# Nanobody mutations against an Oscillatoriales HTH LytTR-type domain-containing protein

The target was an HTH LytTR-type domain-containing protein from Oscillatoriales.

Target sequence, possibly a single domain of the protein: MNVKVLSIKPSQEPNSYEVLLSIGEDRQIFKFTTEVNQVGGRQLQTTQGERRFSDLFRFNQRVAMNVSKLVVKLHNKEAVELPADVGNFVTPEEAISQLKPIASSVQ

Starting nanobody (VHH), numbered sequentially along the chain: QVQLQESGGGLVQAGGSLRLSCAASGRTSIIYAMGWFRQAPGKEREFVAAINGNGGSTKYVDSVKGRFTISRDNSKNTVYLEMNSLKPEDTAVYYCGATSAASADPYRAEFMDYWGQGTQVTVSS

A model of the two together, with the target as the first chain:
């Protein structure tokens, strides 16, 4: 199932965004938060999806990273071209079926 | 908490030119995109042009391509619409709109969070 970002909209909370995704024909909104952290005297900007997003996309890290990159672009006022194809969604069943079974070939 | 003020409208003969300005004030740091829409009597407000992000990605409705140019001065939080080769069908109230969001469908008026009061452009034949 193809995943696209359809909109990114600031929410009421500071540095928070509502991201509208299409996952195939299904459309869902997820909250993302961008933070600036101090590490070794440097400022690092990070973006993280809410737990519901992280749980749904736990086997889709590349897709999740691509979504986060677009949120960071909007946060920094860089141009964001939407709809943006961020990859294909792999269901947990599909991801598990690709794992090598342990001891399944032992007699 | 964003205010938009249009200026530069007026009466002009066909073939003439006008430059519209839209100054943003208030919480301008939340603005991602600004654009121009127009509304003729008895018609819906229609998209004209938009400019997105600090890099100034632009979009235009087909009927104004090659005649209108949108530009942005980020230091003044102001957007301009240079209108050349004006036609009587360009007659409308021109509205400046602004949004903090990015969308796959930025051409719709519903995408804009803030509006100015409008400025009249009248093109006589």
């Amino acid at each position: 199932m193809n995943v696209k970002v359809l909109s990114i909209k600031p929410s009421q909370e500071p540095n928070s965004y509502e991201v509208l995704l299409s996952i195939g024909e299904d459309r869902q909104i997820f909250k993302f938060t961008t933070e600036v952290n101090q590490v070794g005297g440097r400022q690092l900007q990070t973006t993280q999806g809410e737990r519901r997003f992280s749980d749904l996309f736990r086997f889709n890290q590349r897709v999740a990273m691509n979504v986060s990159k677009l949120v960071v672009k909007l946060h920094n006022k860089e141009a964001v071209e939407l709809p943006a194809d961020v990859g294909n969604f792999v269901t947990p069943e599909e991801a598990i079926s690709q794992l090598k079974p342990i001891a399944s070939s032992v007699q | 908490q964003v205010q938009l003020q249009e200026s530069g409208g007026g009466l002009v003969q066909a073939g003439g030119s006008l430059r519209l300005s839209c100054a943003a004030s208030g919480r301008t740091s939340i603005i991602y995109a600004m654009g121009w829409f127009r509304q003729a009597p008895g018609k819906e407000r229609e998209f004209v042009a938009a400019i997105n992000g600090n890099g100034g990605s632009t979009k235009y409705v087909d009927s104004v391509k090659g005649r209108f140019t949108i530009s942005r001065d980020n230091s003044k939080n102001t957007v301009y619409l240079e209108m050349n080769s004006l036609k009587p069908e360009d007659t409308a109230v021109y509205y400046c709109g602004a949004t903090s969001a990015a969308s796959a469908d930025p051409y719709r008026a519903e995408f804009m969070d803030y509006w100015g009061q409008g400025t009249q452009v009248t093109v006589s034949s």

All structures and effects on binding were computed rather than measured, and may be mistaken.

## 1. N54F

With N54F in CDR2, predicted affinity fell, and the starting design remained the reference. Binder N54 had rested against target K77, and their backbones had shared a hydrogen bond. The phenylalanine lay against target K77 and E78, but that bond was gone, as was one between binder S57 and target E81. The added ring contact apparently did not make up for the lost polar interactions.

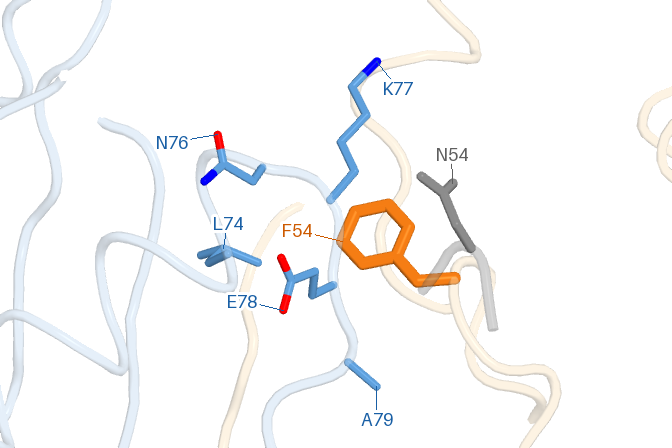
N54F, with the old side chain in gray, the new one in orange, and target L74, N76, K77, E78 and A79 in blue. Each close-up shows one of several predicted models, with close polar atoms joined by dashes; the discussion ignores those that don't recur across predictions.

## 2. N54F+G55S+F111L

The design carrying N54F+G55S+F111L was expected to be a stronger binder and became the reference. F54 again lacked the backbone bond of N54, but now covered target L74 and A79 as well as K77 and E78. Binder S55 grazed target A79, where glycine had made no lasting contact, and CDR3 position 111 had no steady partner before or after.

Elsewhere, binder Y32 gained contact with target A79, binder A102 met target L74, and binder D113 formed a salt bridge with target K9. Binder S57 lost its bond to target E81, and binder A104 lost its backbone bond and packing with target L6. Since N54F alone was unfavorable, G55S, F111L or both probably helped, perhaps by reseating the loops, but their effects were not separated.

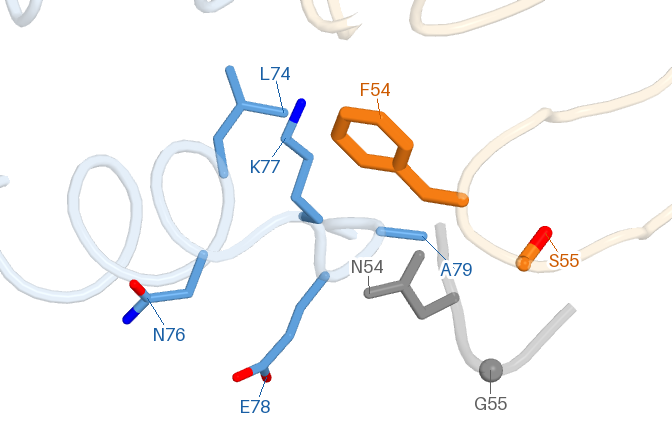
N54F and G55S beside target L74, N76, K77, E78 and A79.

## 3. S29W+Y32A+D113N

Predicted affinity fell sharply with S29W+Y32A+D113N. In the reference, CDR1 residue S29 made a backbone hydrogen bond to target K77, while binder Y32 lay against target L74 and A79 and bonded to the backbone of V80. The mutant could not be placed reliably. Removing the tyrosine ring, neutralizing the partner of target K9 and adding a bulky tryptophan were all plausible causes.

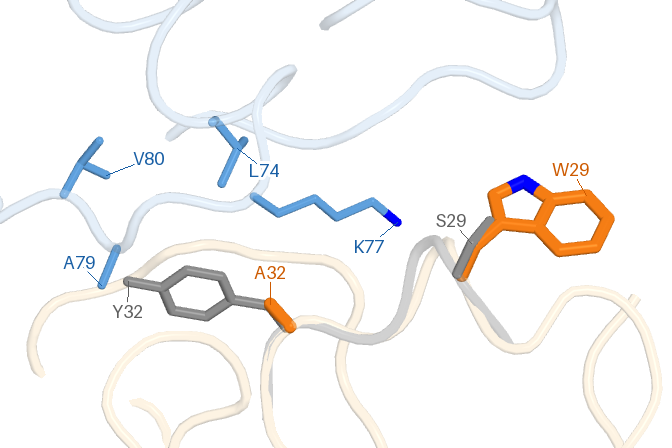
S29W and Y32A laid onto the earlier design's pose, with target L74, K77, A79 and V80.

## 4. A101L

The CDR3 mutation A101L was expected to give a much weaker binder. Leucine touched target K9 as alanine had, and neighboring binder A102 gained packing against target I8. However, binder Y32 and F54 both lost contact with target A79. The larger side chain may have shifted the nanobody enough to loosen its aromatic contacts.

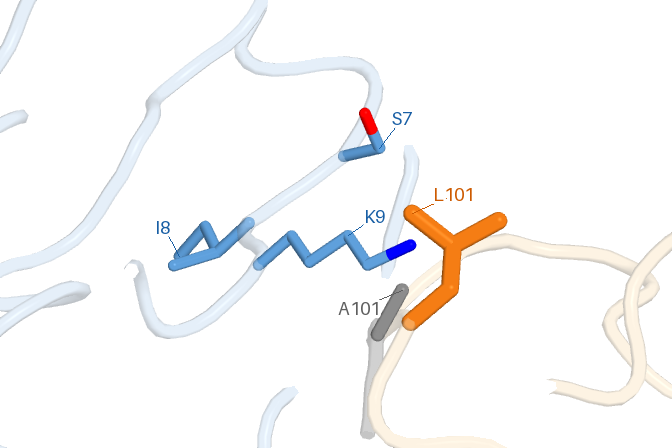
A101L beside target S7, I8 and K9.

## 5. Y32F+S103R+D113E

Y32F+S103R+D113E brought a large fall in predicted affinity. No dependable complex emerged, so only the old contacts offered clues. Phenylalanine lacked the hydroxyl that probably bonded to the backbone of target V80, arginine replaced a small serine lying against target S7, and glutamate lengthened the acidic partner of target K9. Any of these could have contributed.

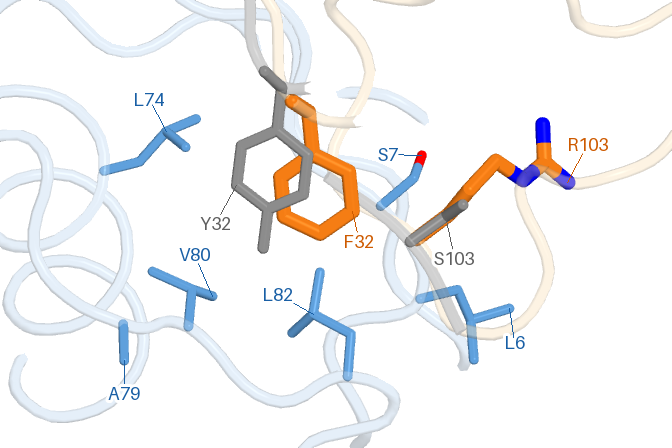
Y32F and S103R with target L6, S7, L74, A79, V80 and L82.

## 6. S103G

With S103G alone, the nanobody was expected to be a weaker binder. The CDR3 serine had sat against target S7, whereas glycine only brushed target L6, S7 and L82. Losing this small side chain probably cost some packing, and it may also have made the loop more flexible beside the target strand.

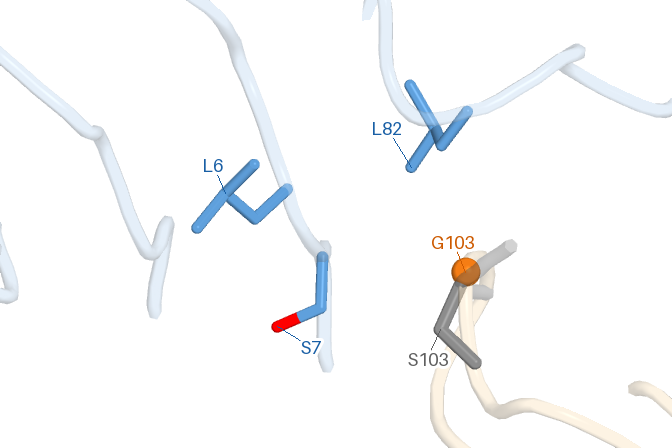
S103G near target L6, S7 and L82.

## 7. A101I

Predicted affinity fell with A101I. Isoleucine kept the contact with target K9, but binder D113 lost its salt bridge to that lysine, and binder Y32 lost contact with target A79. The penalty was smaller than for leucine, which had kept the salt bridge, so that bridge alone did not explain the outcomes. Both mutations suggested limited room at position 101.

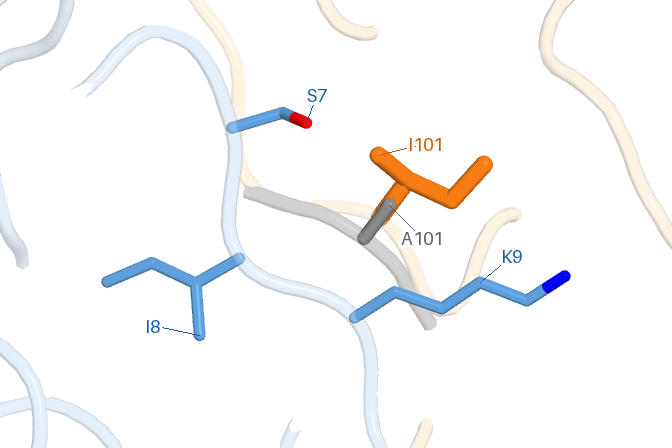
A101I beside target S7, I8 and K9.

## 8. I31L

I31L left predicted affinity essentially unchanged and was not carried forward. Neither side chain made a persistent contact with the target, which probably explained why this CDR1 position tolerated an exchange between similar hydrophobic residues.

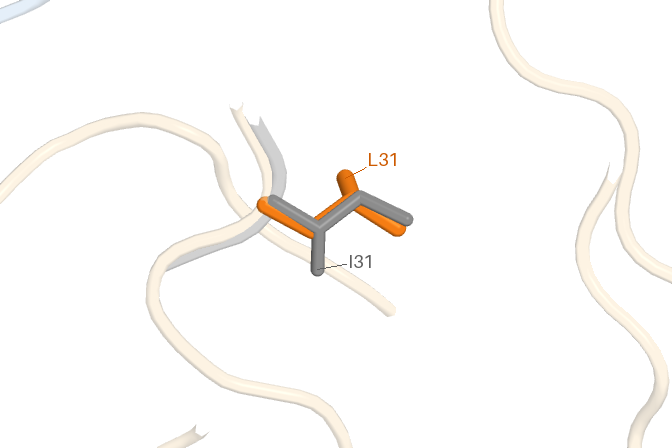
I31L, with no target residue near enough to be drawn.

## 9. F54I

The F54I design was expected to be a far weaker binder. Isoleucine still met target K77, E78 and A79 but no longer reached L74 in the target helix. Binder A102 also lost target L74, and binder Y32 lost target A79. The backbone bond between binder A104 and target L6 returned without rescuing the design. The longer, flat phenyl ring appeared better suited than a branched aliphatic group to spanning the helix and adjoining loop.

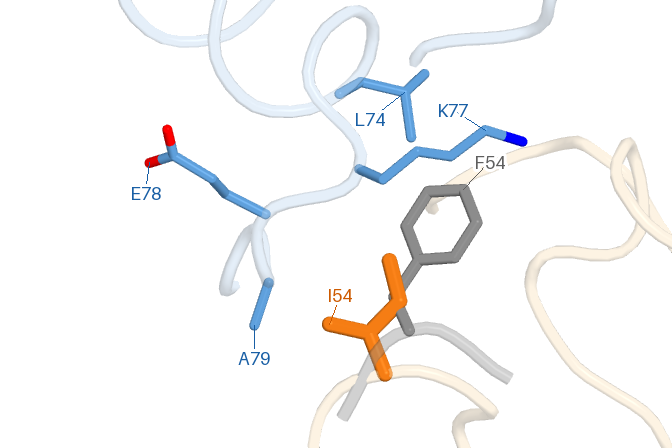
F54I with target L74, K77, E78 and A79.

## 10. Y32I

Y32I caused a steep fall in predicted affinity. Tyrosine had combined packing against target L74 and A79 with a hydrogen bond to the backbone of target V80, and its replacement left the binding orientation uncertain. As a single mutation, this result pointed directly to position 32. Hydrophobicity alone seemed insufficient there, although the roles of the ring and the hydroxyl were not distinguished.

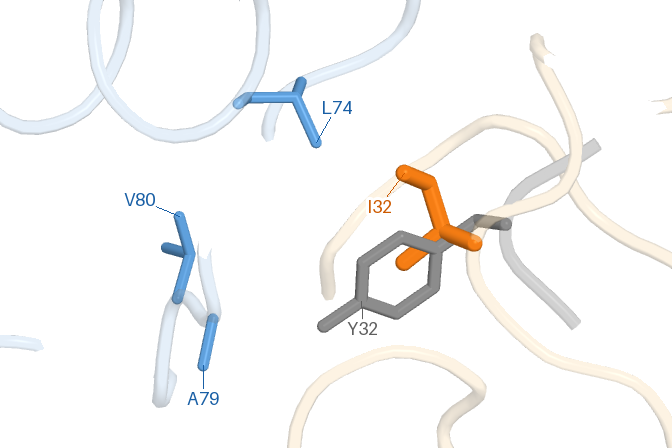
Y32I beside target L74, A79 and V80.

## 11. I30Q+S103M+D113A

Together, I30Q+S103M+D113A were expected to make a much weaker binder. In the reference, binder I30 lightly touched target P10 and K77, binder S103 rested on target S7, and binder D113 paired with target K9. The mutant's contacts could not be assigned with confidence. Alanine could not form the salt bridge, but the polar glutamine or longer methionine might also have interfered.

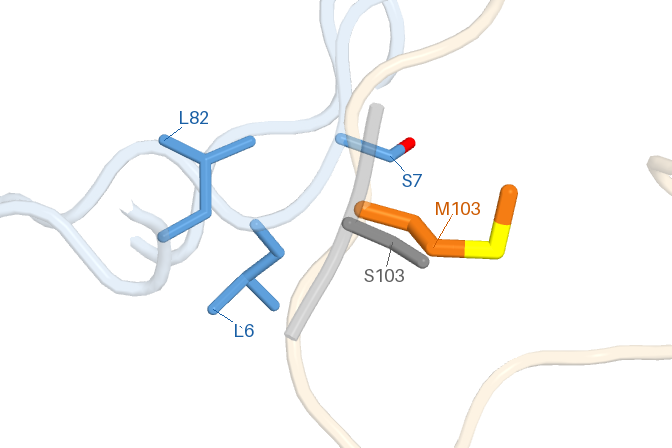
S103M near target L6, S7 and L82.

## 12. G53L

With G53L in CDR2, predicted affinity rose, and this design became the reference, retaining N54F+G55S+F111L. Neither glycine nor leucine engaged the target steadily, so direct contacts did not explain the gain. One possibility was that replacing a flexible glycine steadied the loop that presented binder F54.

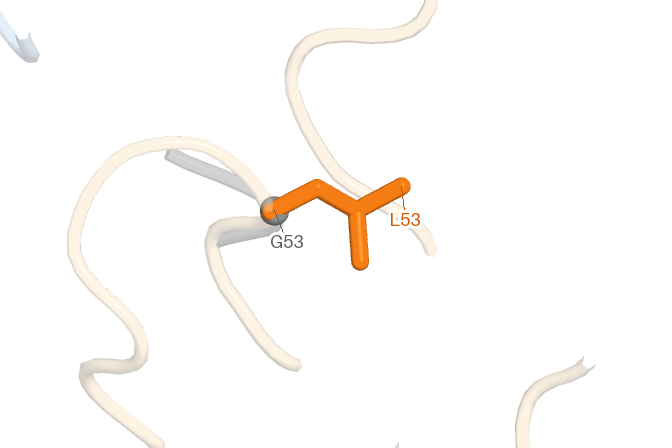
G53L, with no target residue near enough to be drawn.

## 13. N52D+S103G+A104V

For N52D+S103G+A104V, predicted affinity fell far below that of the new reference. The replaced residues had made only glancing contacts: binder N52 with target A79, binder S103 with target L6, S7 and L82, and binder A104 with target L6, L82 and P83. The mutant had no well-defined placement. S103G had already been unfavorable in the previous reference, and the new negative charge or branched valine may have added to its cost.

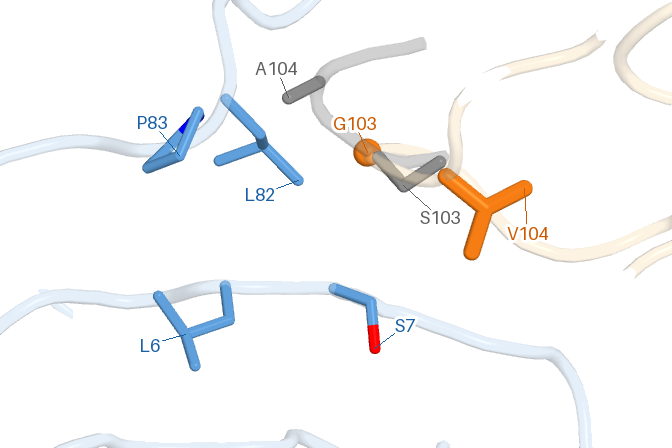
S103G and A104V with target L6, S7, L82 and P83.

## 14. I30Y+F54W+A104P

The I30Y+F54W+A104P design was expected to be a far weaker binder. Binder I30 had lain against target P10, binder F54 had covered target L74 and K77 to A79, and binder A104 had skimmed target L6, L82 and P83. The modelled complex was too uncertain to interpret. The larger aromatics may have crowded their sites, or proline may have distorted the CDR3 backbone.

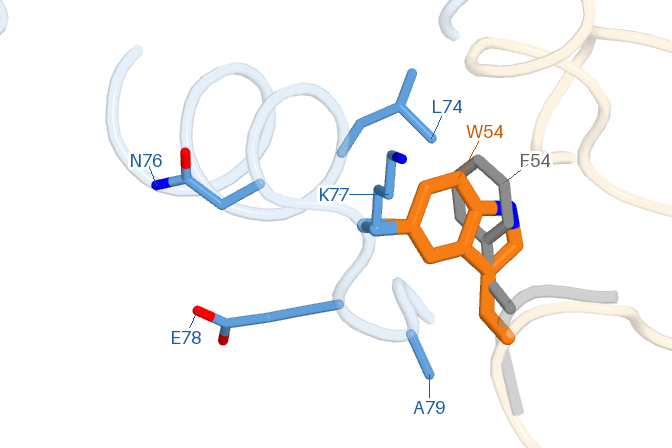
F54W beside target L74, N76, K77, E78 and A79.

## 15. Y32D+A102L+S103Y

Y32D+A102L+S103Y lowered predicted affinity greatly. No convincing arrangement on the target was found. Aspartate put a charge where tyrosine had covered the nonpolar target residues L74 and A79. Leucine enlarged binder A102, which had shared a backbone bond with target I8 while touching L74, and tyrosine added bulk where binder S103 had brushed target L6, S7 and L82. Given the Y32I result, losing Y32 might have been enough, so the CDR3 mutations could not be judged individually.

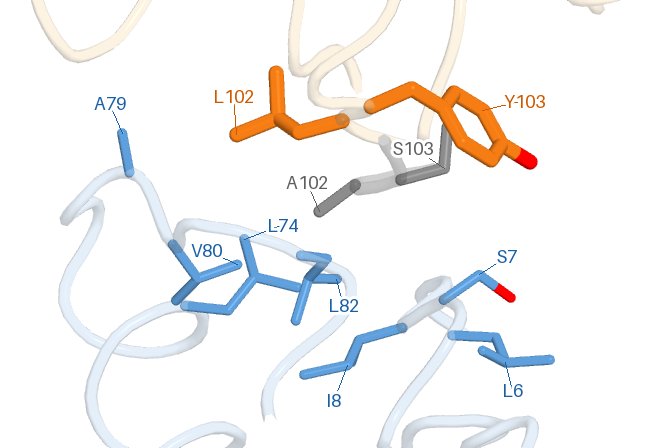
A102L and S103Y laid onto the earlier design's pose, with target residues including L6, S7, I8, L74 and L82.

## 16. Y32N+N52D+F54W

With Y32N+N52D+F54W, the nanobody was expected to be a much weaker binder. The original residues had all bordered target A79, with binder Y32 and F54 also reaching target L74. The new contacts remained unresolved. Asparagine was probably too short and polar to stand in for tyrosine, and aspartate may have been repelled by nearby target E78. Neither N52D nor F54W was examined alone.

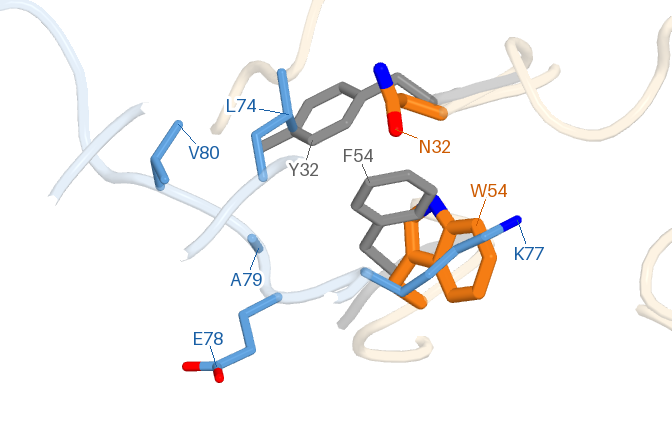
F54W and Y32N laid onto the earlier design's pose, with target L74, K77, E78, A79 and V80.

## 17. F54G+A101L+A102S

F54G+A101L+A102S produced a large fall in predicted affinity. The nanobody could not be positioned with any certainty. Glycine removed the ring that had covered target L74 and K77 to A79, and A101L, beside target K9, had already been costly on its own. Serine could in principle have kept the backbone bond from binder A102 to target I8, but it brought a polar group toward target L74. The share of each mutation was unknown.

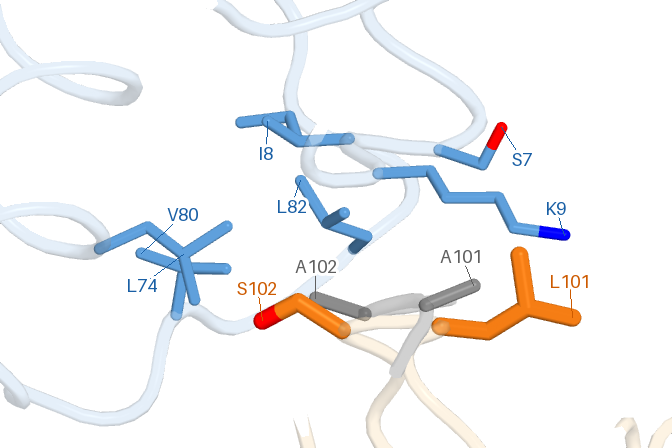
A102S and A101L laid onto the earlier design's pose, with target S7, I8, K9, L74, V80 and L82.

## Final design and target preferences

The best design was design 12, carrying G53L+N54F+G55S+F111L. It was expected to be a much stronger binder than the starting nanobody, and its interface was predicted with confidence.

Final sequence: QVQLQESGGGLVQAGGSLRLSCAASGRTSIIYAMGWFRQAPGKEREFVAAINLFSGSTKYVDSVKGRFTISRDNSKNTVYLEMNSLKPEDTAVYYCGATSAASADPYRAELMDYWGQGTQVTVSS

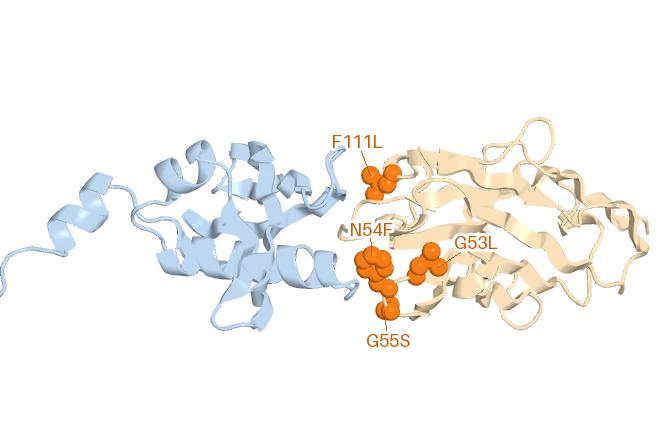
The final complex, with the target in pale blue, the binder in pale orange and the side chains that differ from the start as orange spheres.

The predictions favored a binder that engaged two neighboring parts of the target. At target L74 and the K77 to V80 loop, they favored tyrosine at binder position 32, for its packing and hydrogen bond, and phenylalanine at 54, supported by the backbone bond from binder S29. Phenylalanine was favorable only in the company of G55S+F111L. Leucine at binder position 53 helped further without a steady contact of its own.

Along the target strand from L6 to P10, the preferred designs kept small CDR3 residues: S100 against target P10, A101 against target K9, A102 bonded to the backbone of target I8, and serine rather than glycine at 103. Binder D113 supplied a negative charge for target K9, although it was never mutated alone. In the final complex, binder I30 also lay against target P10, and binder R27 bonded to the backbone of target S11.

The predictions most clearly disfavored exchanging either aromatic at binder positions 32 and 54 for isoleucine, or enlarging A101 with a branched side chain. Every combination that removed Y32 or F54 also fared poorly. Overall, they favored preserving this aromatic pair and the compact CDR3 side chains, and seeking gains at nearby loop positions with little direct target contact.